# Substitutions in a Minibinder Against a JAB Domain-Containing Protein

The starting design was a 68-residue minibinder that had no reliably modelled position on its target, a JAB domain-containing protein from Alphaproteobacteria. No binder described here was made or assayed, and all structures and binding effects were computed.

Target sequence, possibly a single domain: MMTAPIIWRLPKAAMTASISEMARDGARGCEGVALWLGRRFAGIVTVTHVVALRGAGITRCPDRLSISPELLNEVTMLAIRAGVYLVGQIHSHPSTWVDLSEADKRYGIRVHGFLSVVAPDFARRPNTALAECGVHIFDRGAWRRLGAIERTCRVIAATGDVSVEQVGDMS

Starting binder: MKRNGLELEKKGDKYILRDKEGNEVEVLEFEVSEDQPIVAVQLADLIVLVWRDKDGKVYPNIIGREED

The two are predicted to dock like this:
Amino acid sequence: MMTAPIIWRLPKAAMTASISEMARDGARGCEGVALWLGRRFAGIVTVTHVVALRGAGITRCPDRLSISPELLNEVTMLAIRAGVYLVGQIHSHPSTWVDLSEADKRYGIRVHGFLSVVAPDFARRPNTALAECGVHIFDRGAWRRLGAIERTCRVIAATGDVSVEQVGDMS
Amino acid sequence: MKRNGLELEKKGDKYILRDKEGNEVEVLEFEVSEDQPIVAVQLADLIVLVWRDKDGKVYPNIIGREED
């Protein structure tokens, strides 16, 4: 029996906040990242929090990102306190190439239904639309990029606010 | 080690992650290495992040719950 596909409700506010966060690093010629927390109910994943990372636990480079396990642990503790889960992420690439790299696949969070989005052009355009991004899910042991039709059907724009949280040591 | 109702025990080249109900899953040491210090596994309905800190100590963190 086939299970029903997972549907993601991604508020426009989450995209806006995420693009704004990553643009900070893009202005310096570096990849950026934001993490998404949310809830899953009846096959629908709803993003409710955007997490910005700070401090020594995140390294941002022109061609890669790394998040230390300690920093990721702090994010998961925030999620526990808020009663939500880590459900996805978005990061930026330097160009219009928005597939996951081999490093992105190797070091990603390999949980069934995890959403991983790649924004083009260092996320420098504040109006970057999801249609311009590579949208990927971890599906039965492998990352798979969604085609445009599947993305439109499965990643639903939603209204509403999100909480924007900052994790890590930074003044 | 014990954390949030989970137990992680090193046995040779693997870790045994166990919950209070006796469910178990193995994590091989190379799956949570210095080079790849984070792995996600399923234990019963839980999604658990098994991660290695900078000192080489390994921990379990619950990061989600799968629906039936």

Each step made substitutions in the incumbent, the best binder up to that point, and was judged against it.

## Step 1: N61D+I63Q

N61D+I63Q was predicted to render the binder less potent than the starting design. Both substitutions lay in strand 7, one adding charge and the other replacing a hydrophobe with an amide. Neither design could be placed reliably, so contacts offered no explanation.

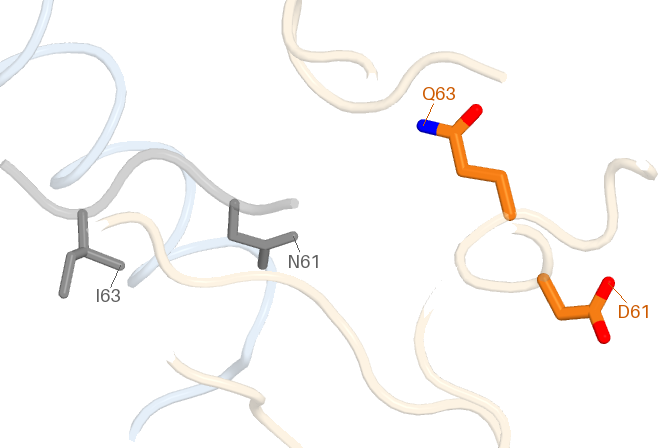
N61D+I63Q, with old side chains gray and new ones orange; target residues, blue in close-ups, were too distant to draw here. In every panel, a dashed line is a polar contact in that particular model; the text counts only contacts that most of the models share.

## Step 2: I38N+I62L

I38N+I62L merited attention because it improved predicted binding, and it became the incumbent. The binder now had a defined position. Its N38, in strand 5, hydrogen-bonded to the backbone of target G108 and R110 and lay against R110, while its L62, in strand 7, met target I80. An amide can pair with an exposed loop backbone as an isoleucine side chain cannot, although neither substitution was tried alone.

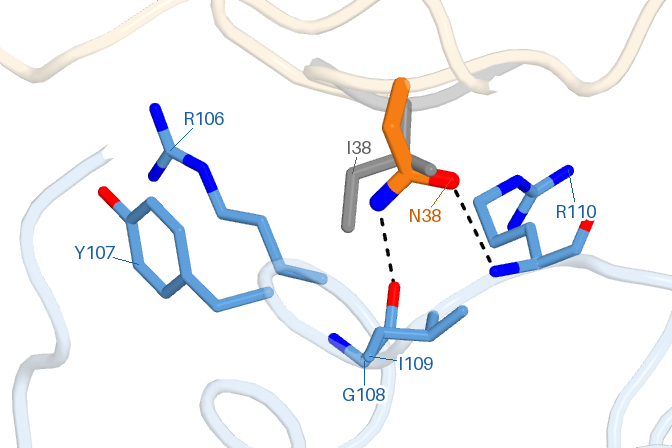
I38N beside target residues R106 to R110.

## Step 3: N38Y+L62E

Compared with the incumbent, N38Y+L62E produced far looser predicted binding and no dependable placement. A bulky ring replaced the amide that had bonded to target G108 and R110, and a carboxylate replaced the leucine against target I80. Crowding, buried charge or both may have been responsible.

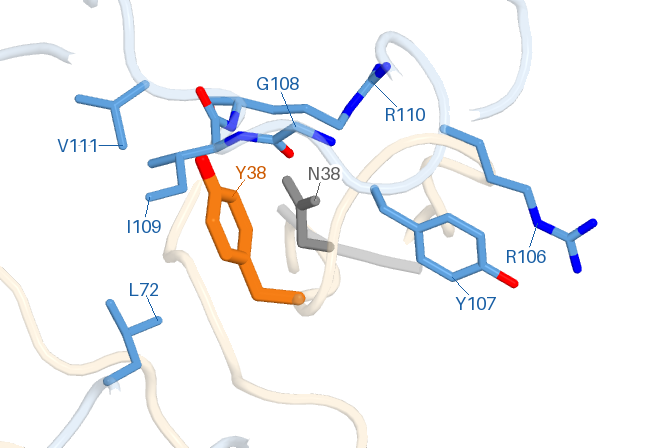
N38Y with target L72 and R106 to V111.

## Step 4: E34Y+N38D

With E34Y+N38D in place, the binder was expected to bind much worse. Its position became uncertain. Binder loop residue E34 had made no lasting contact, which cast suspicion on position 38. Aspartate has the shape of asparagine, but its side chain cannot donate hydrogen bonds to backbone carbonyls.

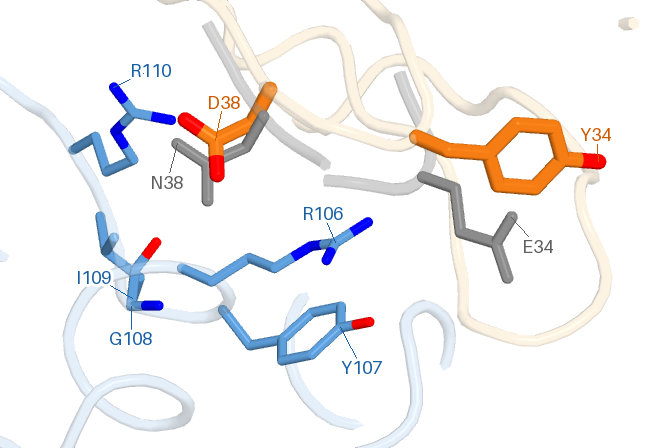
E34Y+N38D with target residues R106 to R110.

## Step 5: N38Q+A40W

The N38Q+A40W variant was dropped for weaker predicted binding. No trustworthy complex emerged. Glutamine may have overreached the target backbone that suited asparagine, and tryptophan may have been too large where binder A40, also in strand 5, had rested on target V111.

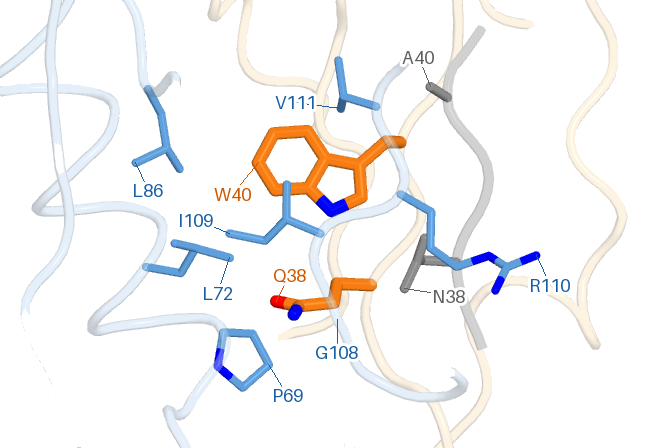
N38Q+A40W with target L72, L86 and G108 to V111.

## Step 6: R3L+W51Q+D68E

R3L+W51Q+D68E left the binder about as potent in prediction as the incumbent, which was retained. In strand 1, binder L3 lay against target N73 as arginine had. In strand 6, Q51 kept the tryptophan's contact with target P69 but lost target L72. The terminal E68 gave up a salt bridge to target R40, while binder Y59 gained contact with target E70, perhaps offsetting these losses.

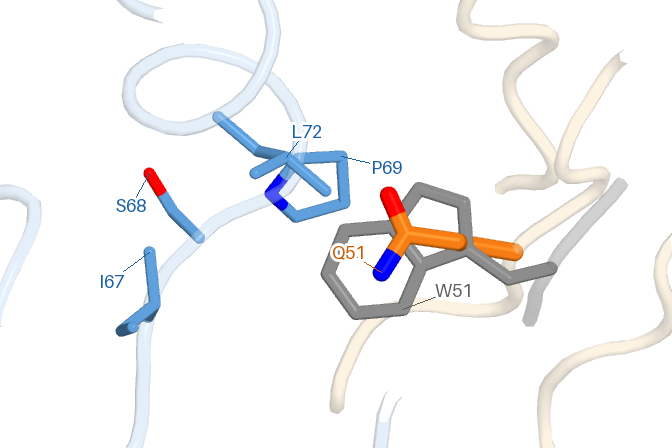
W51Q near target I67, S68, P69 and L72.

## Step 7: E34I+A40S

E34I+A40S was notable for scarcely moving predicted binding, and it was not carried forward. Binder I34 grazed target R106 and Y107. The small S40 stayed against target V111 and added a hydrogen bond to the backbone of target R110. Binder L62 and E67 also gained hydrogen bonds, to target T76 and Y85 respectively. The added contacts did not explain the unchanged outcome.

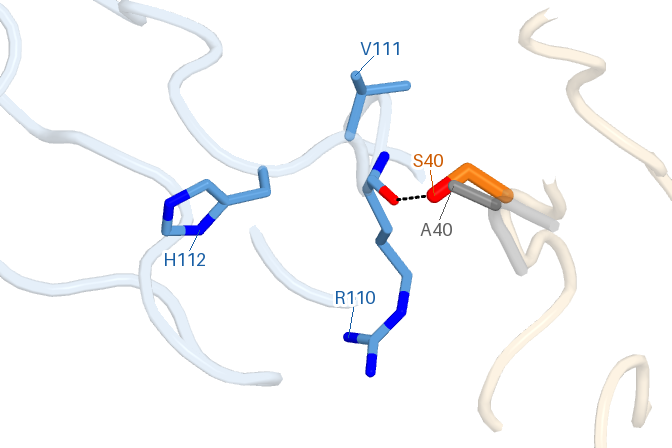
A40S beside target R110, V111 and H112.

## Step 8: R3F+I63N

R3F+I63N gave much looser computed binding than the incumbent, and the binder lost its defined position. Binder R3 had touched target N73, and I63 had nestled against target L86 and V111. A polar amide probably suited that hydrophobic patch poorly, though the new phenylalanine could also have contributed.

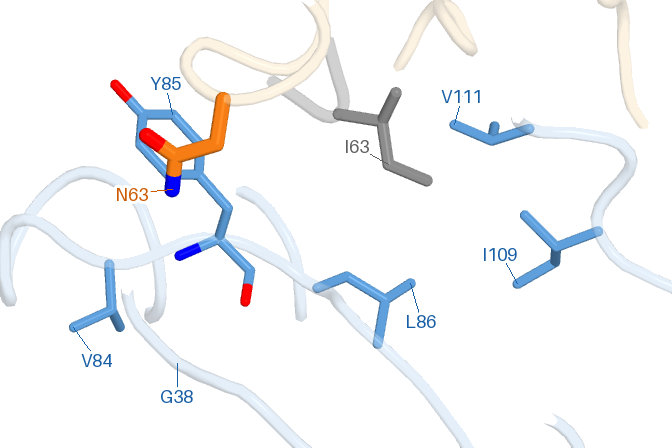
I63N among target Y85, L86, I109 and V111.

## Step 9: R3M+L49I+D53E

Carrying R3M+L49I+D53E, the binder was predicted to bind far worse. It could not be placed with confidence. The original side chains had met target N73, I109 and P69, respectively. In strand 6, branching nearer the backbone at 49 or a longer acid at 53 may have spoiled the fit, but the three effects could not be separated.

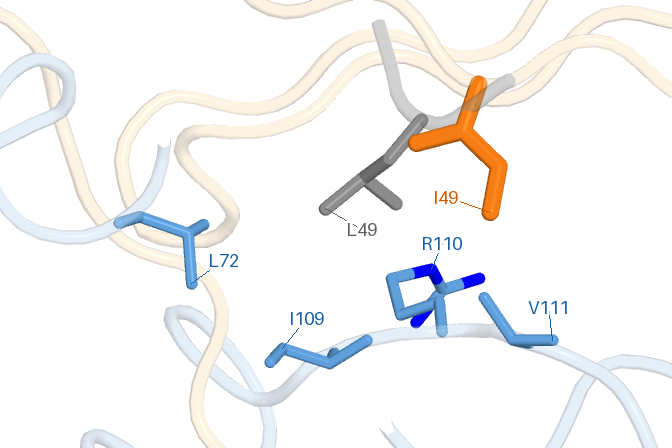
L49I with target L72 and I109 to V111.

## Step 10: N4Q+K54E+N61Y

The N4Q+K54E+N61Y variant was kept as the new incumbent, with far better predicted binding. Binder loop residue N4 had hydrogen-bonded to target N73; the longer Q4 also bonded to target T76 and lay against M77 and I80 of that helix. In another binder loop, K54 had lacked a steady partner, whereas E54 formed a salt bridge with target R64.

Binder N61 had only brushed the helix, but Y61 covered target L72, N73 and T76 and hydrogen-bonded to the backbone of target P69. Binder W51 meanwhile exchanged target P69 for I109. Longer reach and complementary charge plausibly both helped, in unknown proportions.

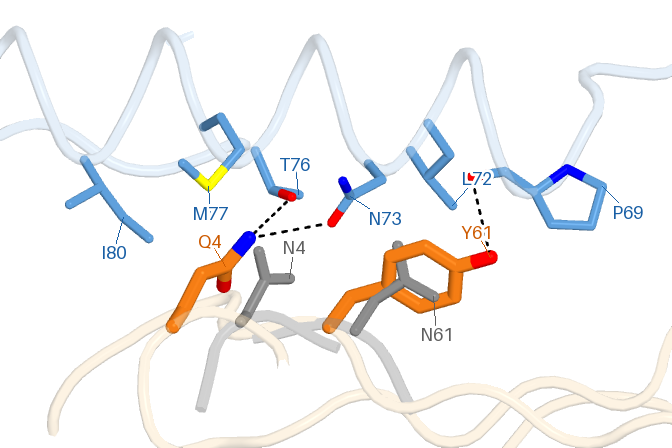
N4Q and N61Y with target P69, L72, N73, T76, M77 and I80.

## Step 11: W51S+E66R

W51S+E66R was predicted to make the binder much less potent than the incumbent. Binder W51 had spanned target L72 and I109, and serine held neither. Loop position 66 had no lasting contact before or after, so the lost aromatic surface was the likelier cause. Glutamine had been tolerated at 51 in step 6, but it is larger than serine and sat in a different interface.

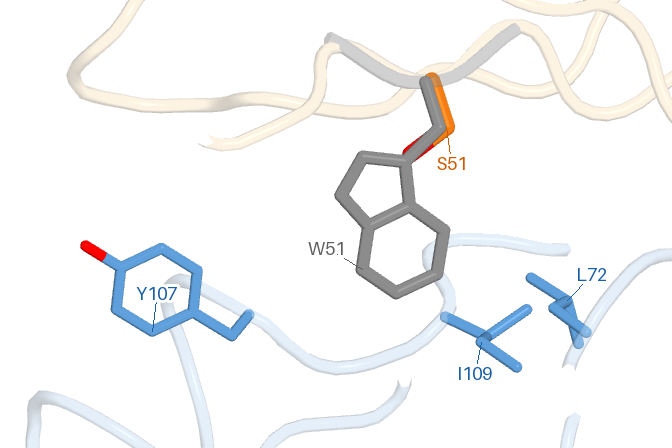
W51S with target L72, Y107 and I109.

## Step 12: Q36L+D53S

Q36L+D53S deserved a look because it strengthened modelled binding, and it became the incumbent. Binder loop residue Q36 had hydrogen-bonded to target R110 and rested on it, whereas L36 only skimmed target R106 and R110. Binder S53 met target P69 as aspartate had. These contacts did not account for the gain, although removing a charge beside the proline may have helped.

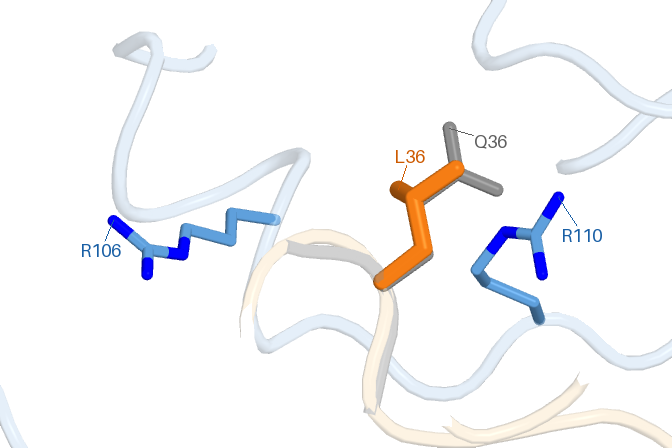
Q36L beside target R106 and R110.

## Step 13: D35Q+Y59L+Y61M

Set against the incumbent, D35Q+Y59L+Y61M produced far weaker predicted binding. Binder loop position 35 kept its backbone hydrogen bond to target R106 but lost the salt bridge. In strand 7, L59 still touched target P69, and M61 still met target L72, N73 and T76. Binder W51 regained target P69, while R3 lost target P69 and N73, and L62 lost target Y85. Both the missing charge and the missing rings may have mattered.

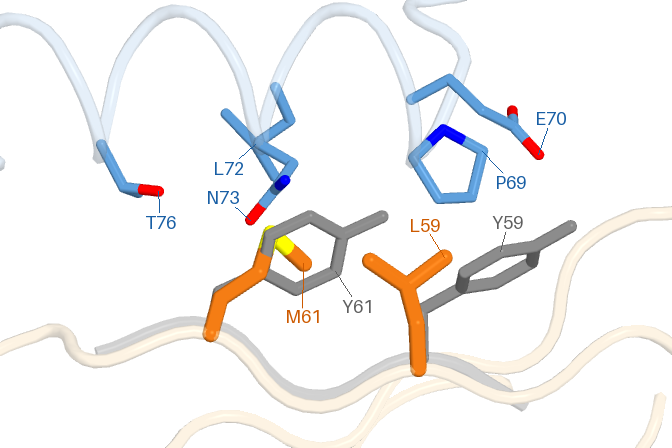
Y59L and Y61M with target P69, E70, L72, N73 and T76.

## Step 14: D35P+P37A+R65P

With D35P+P37A+R65P in place, binding was expected to be far worse. The binder had no reliable position. Its D35 had paired with target R106, its P37 had lain against target R106 and Y107, and its R65 against target Y85. Besides removing those side chains, the substitutions may have reshaped the loop and disturbed strand 7, since proline restricts the backbone and lacks an amide hydrogen.

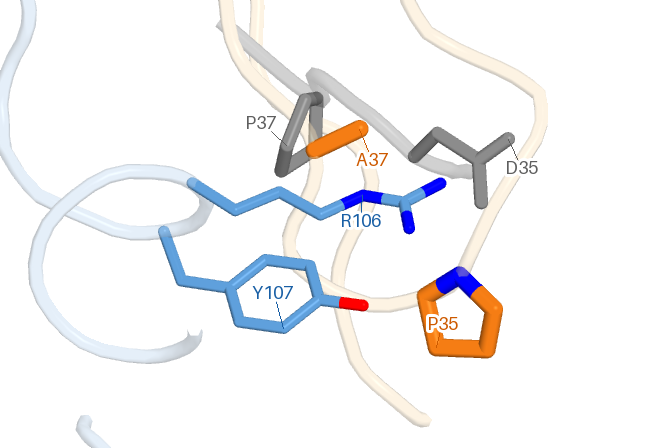
D35P and P37A beside target R106 and Y107.

## Step 15: L36Y+G64W

The L36Y+G64W variant was set aside for poorer predicted binding. Both rings turned glancing contacts into fuller ones, Y36 with target R106 and R110, and W64, in strand 7, with target R40 and Y85. However, binder L62 lost target Y85, and binder I63 and E67 lost hydrogen bonds to target R40 and A42. The added bulk may have displaced strand 7.

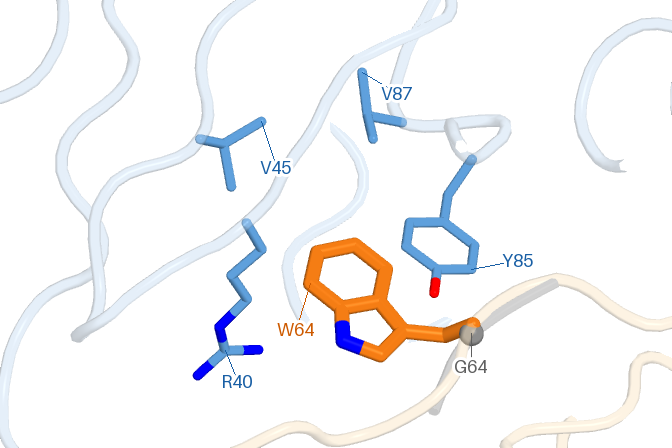
G64W among target R40, V45, Y85 and V87.

## Step 16: L36E+N38Q+Y61N

L36E+N38Q+Y61N was predicted to render the binder far less potent than the incumbent, and no secure placement remained. Binder L36 had made only light contact, but N38 had bonded to target G108 and R110, and Y61 had covered target L72, N73 and T76. Lengthening the amide and removing the ring were therefore the likelier causes.

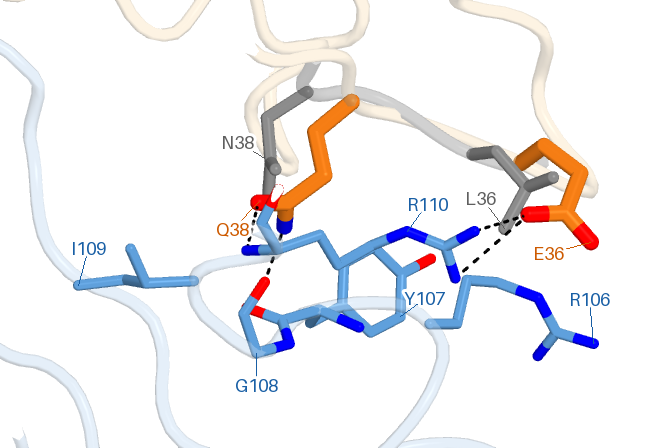
L36E and N38Q with target residues R106 to R110.

## The final design

The best design came from step 12 and carried N4Q+Q36L+I38N+D53S+K54E+N61Y+I62L. It was predicted to bind far better than the start, through a confidently modelled interface.

Final binder: MKRQGLELEKKGDKYILRDKEGNEVEVLEFEVSEDLPNVAVQLADLIVLVWRSEDGKVYPYLIGREED

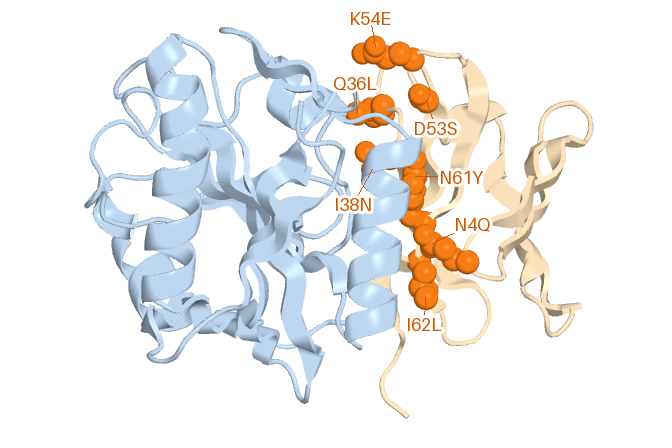
The final complex, with the target pale blue, the binder pale orange and side chains that differ from the start as orange spheres.

## What this target wanted from a binder

Along target R106 to V111, the predictions favored a short amide at binder position 38 to bond with the backbone, an acid at 35 for target R106, proline at 37 and a small residue at 40. Along the target helix from P69 to I80, they favored binder Q4, Y59, Y61 and L62, combining hydrogen bonds with broad packing. Binder L49, W51 and I63 covered the hydrophobic target residues L72, L86, I109 and V111, and an acid at 54 complemented target R64. Binder L36 and S53 were favored together, for unclear reasons.

The predictions disfavored variants that replaced binder N38, made positions 62 or 63 polar, reduced 51 to serine, put tryptophan at 40 or 64, or introduced proline at 35 and 65. Because substitutions always came in groups, each of these preferences remained an inference.